# Side-chain swaps in a minibinder against a Xanthocytophaga lipocalin-like protein

The starting design is a 77-residue minibinder that sets two strands and a helix against a lipocalin-like domain-containing protein from Xanthocytophaga. All structures and binding effects described here come from calculation, not experiment.

Target sequence: MRQFRQLFLLAILALTVFACSKDDDPSPSTKADLLASKKWKIQSLTINNPLVLDTVNGQPVAPTDWYNNVLGDCEKDDIISFRNDGNKIYTAEDVGTACPGSTSAIWQVGSWVLSSDETEIYLSNGFIASYYIAYFYGVSISESWKITQLDNSKLEVTFPIGGGRSFTYTFIAVE

Starting design: SKVTSIYPRHELDEDGNIQLRITVVVGGKPYSVVFGNEPIYKVKVDADDPEDARLVRKAVIKILKIMGKPVDESEEN

Predicted starting complex, target first:
């Protein structure tokens, strides 16, 4: 007698339960997906309040703009990629002039993970400039990047080296 | 001469294993030292110029220590 109404109400309840099961929790990390959806080309590397790197002809060399004044040509066209497919692997790839001693187009391999609030990228094996910076400045540096901008075209990160100093990378999306 | 560039790279070898290649440039000449997964790192530099060998060895040891690697600094390594 009321069989169709009870079936209809059960169907509505089932749809409601489906909607509740399809819960409005935040989707999987959009920053991790966005990082993984692009290849990122270095565009700049800068430091606030730079330390002296060298003395040339009796004058201190303390550049703010490392991209133009410190990185070699072989480092300026490099591309980084982040995998988010069950393996959290990042790679750096040489797409132009090879650096001295290079034997592989893929010259940096490590793992990455975002902090729980998705504001930092933790990197294993460091990114190449991190050890380069530590070598020439004689400082310890973090293997974590703080994300200061991330959208479909740009990734900007900072990492401290102590004494109130931080490096800032900017990358542009190229694929 | 002095160290003008250093390139510490975590590369894949042809078997897909990660190796550490540290290339040091002295006087325009590149010198490379390659490590796998070592229990202790021993640095040996193949260079004709003894001063280049000394500078490269010193630089490689410094970068290994920055990386937190255990290094055997004995002169005979």
């Amino acid at each position: 007698m009321r069989q169709f109404r009870q079936l209809f109400l059960l169907a509505i309840l089932a749809l409601t339960v489906f909607a509740c099961s399809k819960d409005d929790d935040p989707s999987p990390s959009t920053k991790a997906d966005l990082l993984a959806s692009k290849k990122w080309k270095i565009q700049s590397l800068t430091i606030n309040n730079p330390l002296v790197l060298d003395t040339v002809n009796g004058q201190p060399v303390a550049p703010t703009d490392w991209y133009n004044n410190v990185l070699g040509d072989c480092e300026k066209d490099d591309i980084i990629s982040f995998r988010n497919d069950g393996n959290k692997i990042y790679t750096a790839e040489d797409v132009g002039t090879a650096c001295p001693g290079s034997t592989s187009a893929i010259w940096q391999v490590g793992s990455w993970v975002l902090s729980s609030d998705e504001t930092e990228i933790y990197l294993s094996n460091g990114f190449i400039a991190s050890y380069y910076i530590a070598y020439f400045y004689g400082v310890s540096i973090s293997e974590s990047w703080k994300i200061t901008q991330l959208d479909n075209s740009k990734l900007e990160v900072t990492f401290p080296i102590g004494g109130g100093r931080s490096f800032t990378y900017t990358f542009i999306a190229v694929e | 001469s002095k160290v003008t560039s250093i390139y510490p790279r975590h590369e894949l070898d042809e078997d897909g294993n990660i190796q550490l290649r540290i290339t040091v440039v002295v006087g325009g000449k590149p010198y490379s030292v390659v490590f796998g997964n070592e229990p202790i790192y021993k640095v040996k530099v193949d260079a004709d110029d003894p001063e280049d060998a000394r500078l490269v060895r010193k630089a490689v040891i410094k970068i290994l220590k920055i990386m937190g690697k255990p290094v055997d600094e004995s002169e005979e390594n």

The binder's first strand runs alongside target residues Trp107 to Val109, joined to them by backbone hydrogen bonds from binder His10. Both strands touch the target loop spanning Cys99 to Thr103. The binder's helix rests against a target helix bearing Tyr131, Ala134 and Tyr135. Each candidate carries one or two swaps in the binder and is compared with the current lead, initially the starting design.

## The strands and the adjoining helix

The first candidate, p.Tyr7Arg, is predicted to hurt binding. In the lead, binder Tyr7 sits on the first strand against target Glu75, Cys99 and Pro100. With arginine there, no reliable binding arrangement emerges. Arginine could in principle pair with the glutamate, but a flexible, charged chain is probably a poor substitute for a flat ring beside cysteine and proline.

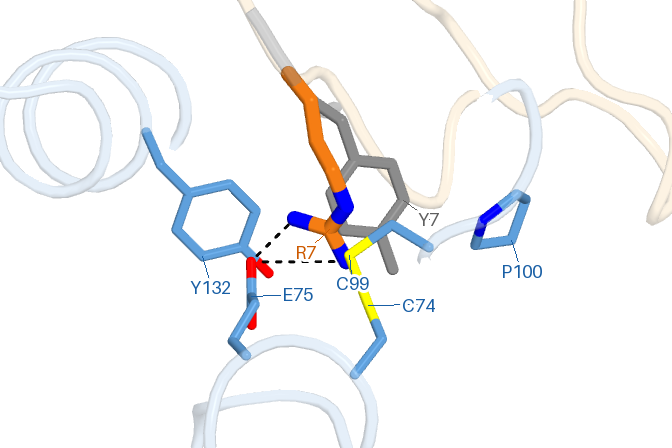
The p.Tyr7Arg swap near target Glu75, Cys99 and Pro100, with the old side chain in gray, the new one in orange and target residues in blue. Only one of the repeated predictions is pictured each time, with dashes for its possible hydrogen bonds; the discussion ignores those that don't recur across predictions.

If p.Tyr7Val/p.Lys62Glu is tested, it should come out far behind the current lead. The model cannot place this binder with confidence. Valine is much shorter than the tyrosine it replaces. On the binder's helix, Lys62 touches target Tyr135 and hydrogen-bonds to its backbone, a bond that glutamate cannot donate. Either change could contribute.

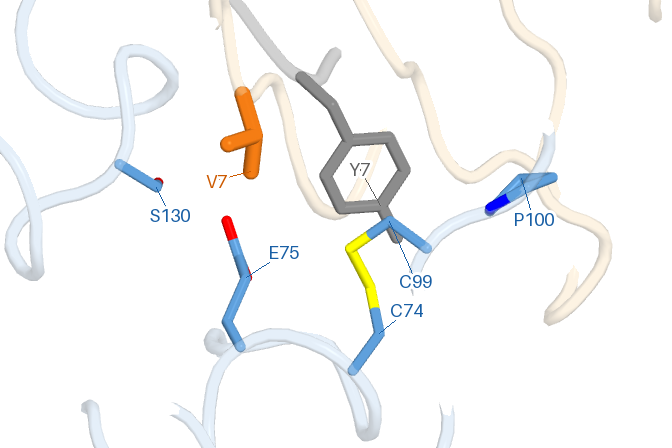
The p.Tyr7Val swap near target Cys74, Glu75, Cys99 and Pro100.

Introducing p.His10Leu/p.Arg21Tyr gives much looser predicted binding. Besides pairing with the target's strand, binder His10 touches target Asn125, while Arg21 on the binder's second strand hydrogen-bonds to target Thr103. Leucine keeps the backbone groups but removes a polar side chain, and tyrosine is stiffer than arginine. The docking becomes uncertain, so the cause cannot be traced to either swap.

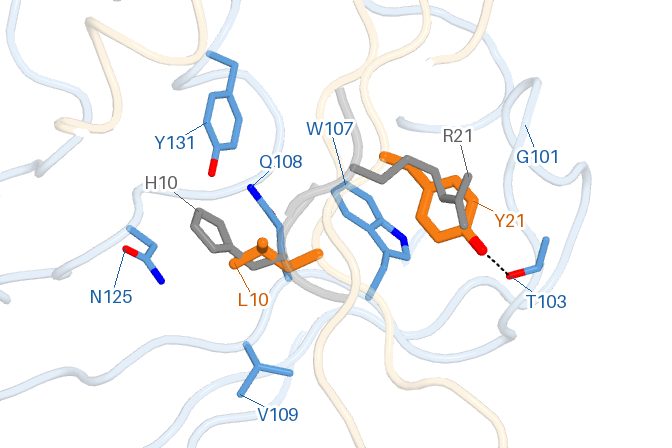
The p.His10Leu/p.Arg21Tyr swaps with target Thr103, Trp107, Gln108, Val109 and Asn125.

The next pair, p.Lys2Leu/p.Lys62Val, is expected to weaken binding, and its placement is unresolved. Binder Lys2, in the N-terminal loop, only grazes target Asp54 in the lead. Both swaps remove a positive charge, and valine, like glutamate before it, cannot reproduce Lys62's bond to the backbone of target Tyr135. That shared loss is suggestive, although neither candidate isolates it.

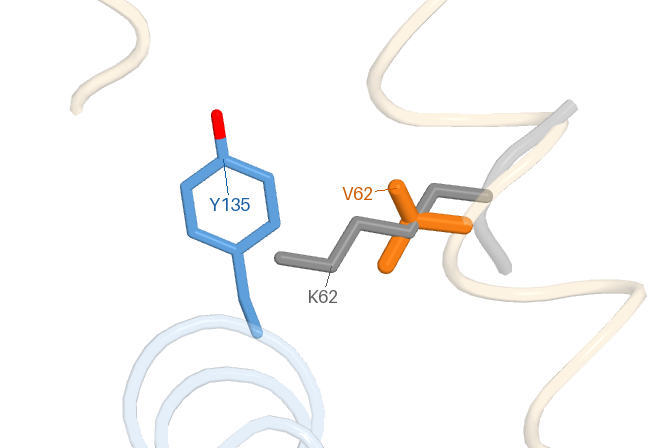
The p.Lys62Val swap beside target Tyr135.

On testing, p.Glu11Arg/p.Ile63Leu should rank behind the current lead. Binder Glu11 hydrogen-bonds to target Thr103 and lies against Trp107, while Ile63 in the binder's helix contacts target Tyr131 and Tyr135. The candidate has no dependable modelled position. Charge reversal on the strand, altered branching on the helix, or both may be responsible.

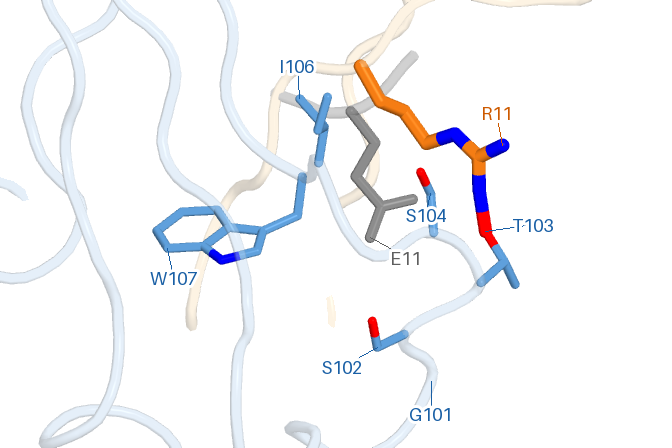
The p.Glu11Arg swap near target Ser102, Thr103, Ser104 and Trp107.

With p.Arg21Trp/p.Ile66Phe, predicted binding becomes much looser. Binder Arg21 again gives way to an aromatic residue, and a ring also replaces Ile66, which nestles against target Tyr131, Ala134 and Tyr135. No convincing complex results. The added bulk may be hard to accommodate at either site.

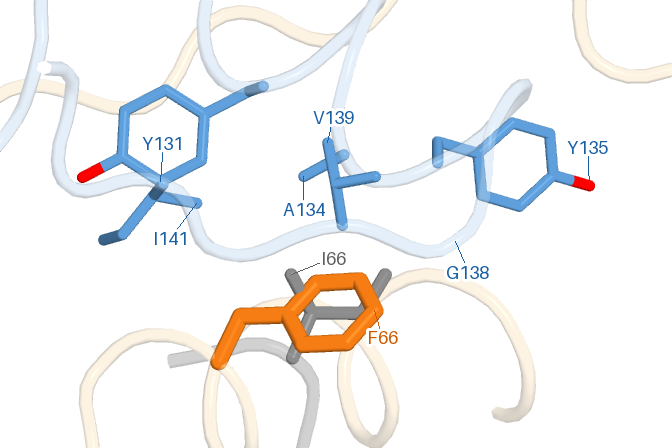
The p.Ile66Phe swap among target Tyr131, Ala134, Tyr135 and Ile141.

## The second strand and its neighbors

The single swap p.Thr23Ile leaves predicted binding about the same. Threonine on the binder's second strand touches target Pro100 and Gly101, whereas isoleucine touches only Gly101. Binder Pro30 now meets target Pro100, and binder Arg9 gains hydrogen bonds to target Ser102 and the backbone of Ser104. Losses include the bond from binder Arg21 to target Thr103, which therefore seems dispensable here. The changes appear to cancel, and the swap is not kept.

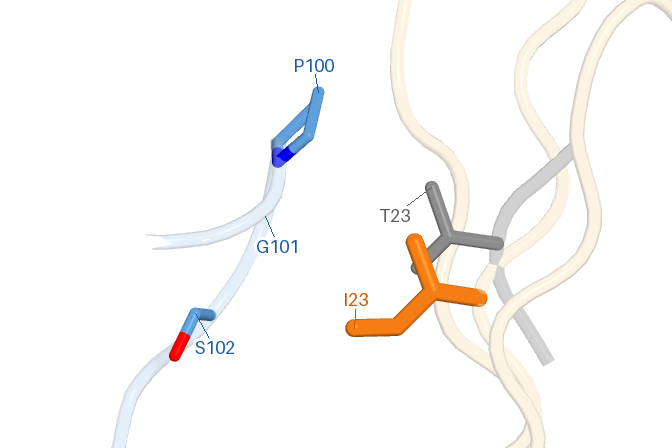
The p.Thr23Ile swap beside target Pro100, Gly101 and Ser102.

If p.Pro8Glu/p.Ile22Leu is tested, it should finish far ahead of the current lead. Glutamate on the binder's first strand keeps proline's contact with target Tyr131. Leucine on the second strand also reaches Tyr131, where isoleucine had no steady target contact. The binder shifts: its Ile6 joins the group around Tyr131, its Lys2 bonds to the backbone of target Leu53, and its Pro30 meets target Pro100. Binder His10 loses its bond to the backbone of target Val109, among other contacts.

Removing proline restores a backbone NH and may relax the strand, while leucine may enclose the tyrosine ring better. Their contributions cannot be separated, and both swaps enter the new lead.

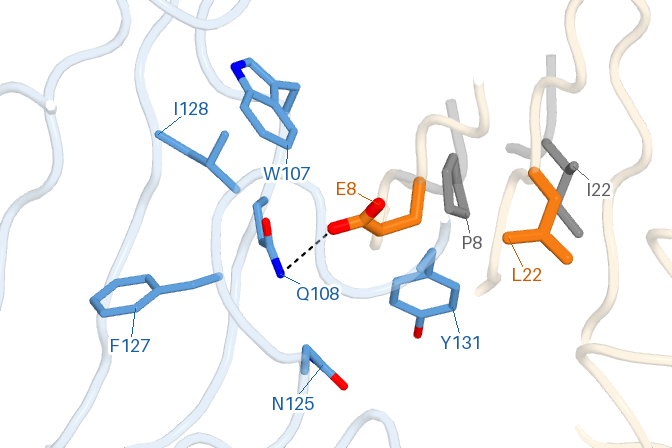
The p.Pro8Glu/p.Ile22Leu swaps with target Trp107, Asn125 and Tyr131.

## Position 6 and the target's tyrosines

The next swap, p.Ile6Trp, is predicted to hurt binding severely. In the current lead, binder Ile6 fits against target Tyr131, Tyr132 and Tyr135. With tryptophan, the model finds no trustworthy fit, suggesting that the large ring system crowds this site.

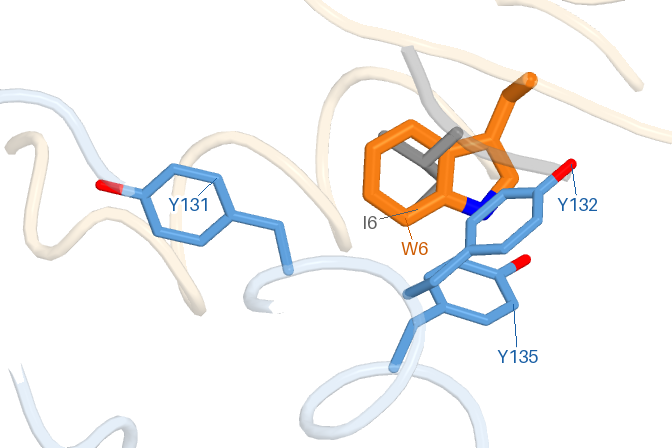
The p.Ile6Trp swap beside target Tyr131, Tyr132 and Tyr135.

A candidate carrying p.Ile6Tyr should fall far behind the current lead. Its position on the target is likewise uncertain. Together, these results suggest that the target's tyrosines suit a compact aliphatic partner better than another ring. Isoleucine stays.

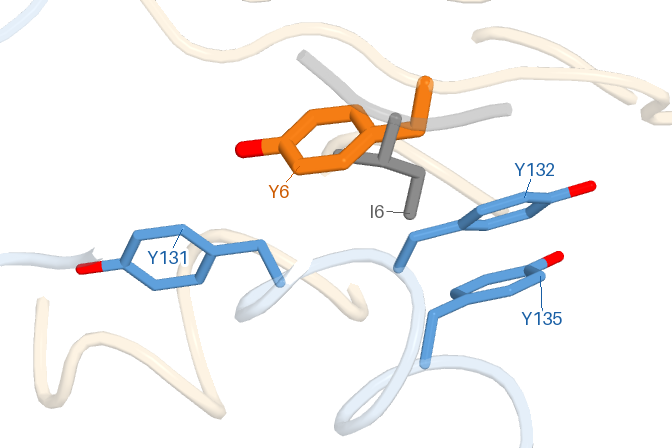
The p.Ile6Tyr swap beside target Tyr131, Tyr132 and Tyr135.

## An outlying binder loop

Introducing p.Pro39Glu gives tighter predicted binding. Neither residue at this loop position touches the target steadily. Elsewhere, the backbone of binder Val3 gains a hydrogen bond to target Tyr132 and binder Ile66 reaches target Ile141, while binder His10 loses contact with target Asn125. The effect is presumably indirect, perhaps through loop flexibility or charge, and the contacts do not settle its cause. This candidate becomes the lead.

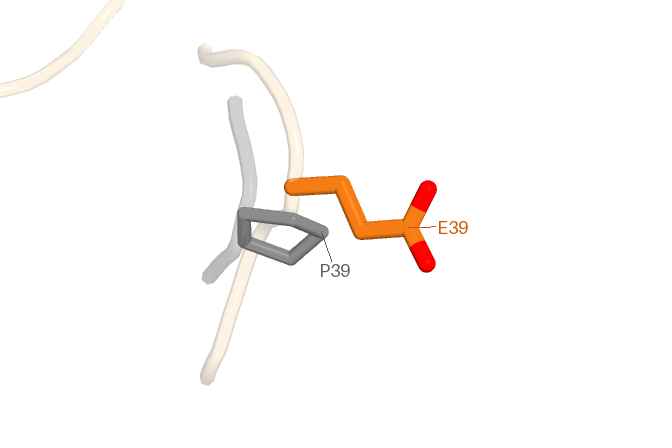
The p.Pro39Glu swap, with no target residue close enough to be drawn.

## The helix face and the first strand

The pair p.Arg9Tyr/p.Met67Arg is expected to weaken binding greatly. On the binder's strand, tyrosine keeps arginine's contact with target Trp107, reaches Gly101 and Ser102, and bonds to the backbone of Pro100. On the helix, Arg67 keeps methionine's contact with target Tyr131 and adds a hydrogen bond to it. However, binder Lys2, Val3 and Tyr7 lose interactions with target Asp54, Tyr132 and Cys74, respectively. Those losses, or the cost of a charge in a nonpolar patch, may outweigh the new bonds.

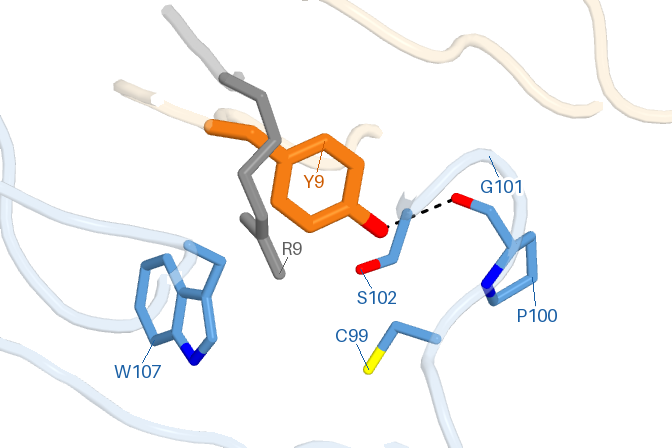
The p.Arg9Tyr swap near target Pro100, Gly101, Ser102 and Trp107.

If p.Ala59Ser is tested, it should land far behind the current lead. Alanine on the binder's helix lies against target Tyr135, and serine keeps that contact while adding a hydrogen bond. Yet binder Ile6 parts from target Tyr131 and Tyr132, and binder Val3 loses its backbone bond to Tyr132. Even one hydroxyl seems enough to disturb the fit around these rings.

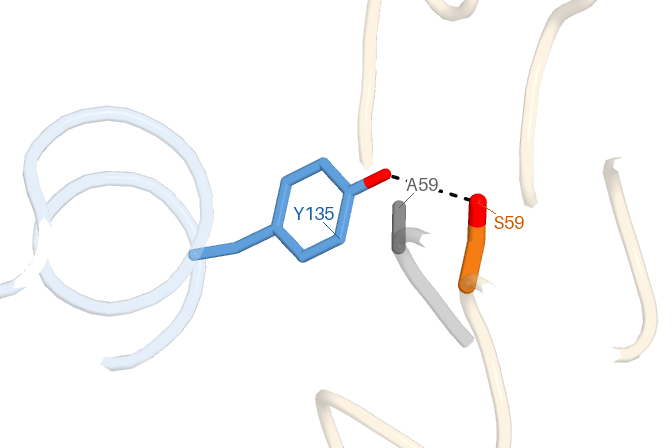
The p.Ala59Ser swap beside target Tyr135.

With p.Ile66Trp/p.Met67Tyr, the model predicts much looser binding. Binder Ile66 touches target Ala134, Gly138 and Ile141. Tryptophan keeps Ala134 but trades the others for Val139 and Ser140, while binder Tyr67 retains methionine's contact with target Tyr131. Binder Ile6 loses Tyr131, and the Val3 bond to target Tyr132 again disappears. The larger rings may jointly displace the binder.

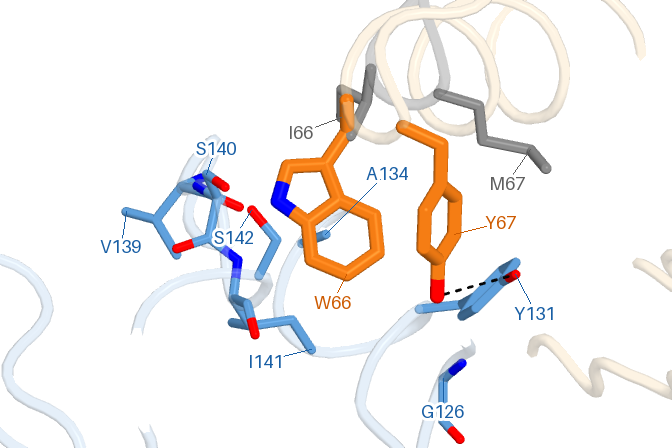
The p.Ile66Trp/p.Met67Tyr swaps with target Tyr131, Ala134, Val139, Ser140 and Ile141.

The swap p.Ile63His is predicted to reduce binding sharply. Binder Ile63 sits among target Tyr131, Ala134 and Tyr135, and histidine leaves the complex poorly defined. A polar ring probably suits this hydrophobic site badly. The earlier candidate containing Leu63 hints that shape also matters, though it carried a second swap.

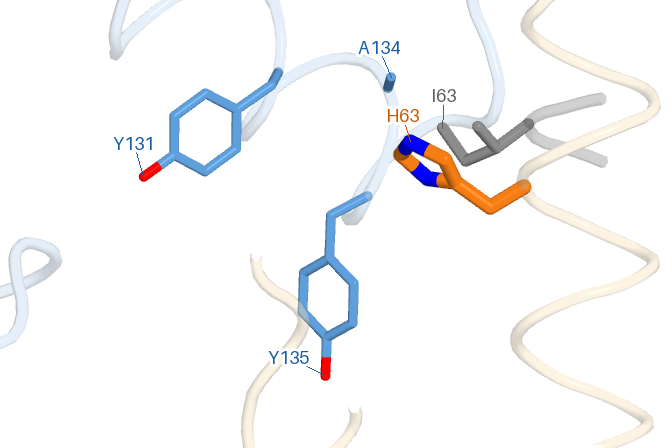
The p.Ile63His swap among target Tyr131, Ala134 and Tyr135.

## What the target favors

The best design carries p.Pro8Glu/p.Ile22Leu/p.Pro39Glu. Its modelled interface is confident, and its predicted binding is far better than that of the starting design.

Final design: SKVTSIYERHELDEDGNIQLRLTVVVGGKPYSVVFGNEEIYKVKVDADDPEDARLVRKAVIKILKIMGKPVDESEEN

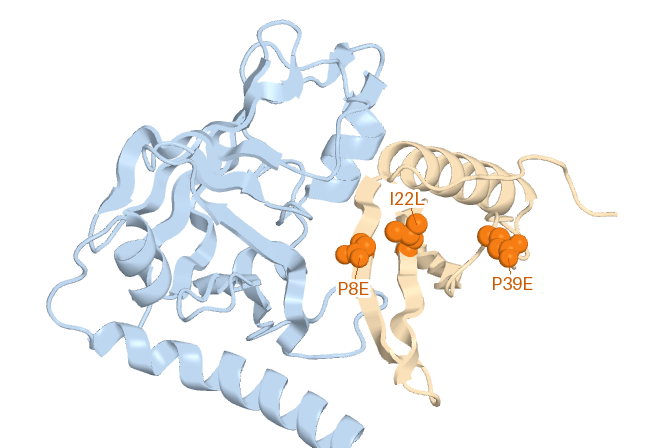
The whole final complex, with the target in pale blue, the binder in pale orange and side chains that differ from the start as orange spheres.

The predictions favor nonaromatic, hydrophobic side chains around target Tyr131, Tyr132, Ala134 and Tyr135, supplied by binder Val3, Ile6, Leu22, Ala59, Ile63, Ile66 and Met67. They also favor an aromatic Tyr7 against target Cys99 and Pro100. Polar links flank this core in the final model: binder Lys2 forms a salt bridge with target Asp54, and binder Glu8, Glu11 and Lys62 hydrogen-bond to target Asn125, Thr103 and the Tyr135 backbone, respectively. Glutamate is preferred to proline at binder position 39 and, together with Leu22, at position 8.

The predictions argue most clearly against large rings at binder position 6, arginine at 7, serine at 59 and histidine at 63. Paired swaps also caution against aromatics at 21, 66 and 67 and against losing Lys62. Added hydrogen bonds bring no predicted benefit in the candidates where the fit around the target's tyrosines loosens.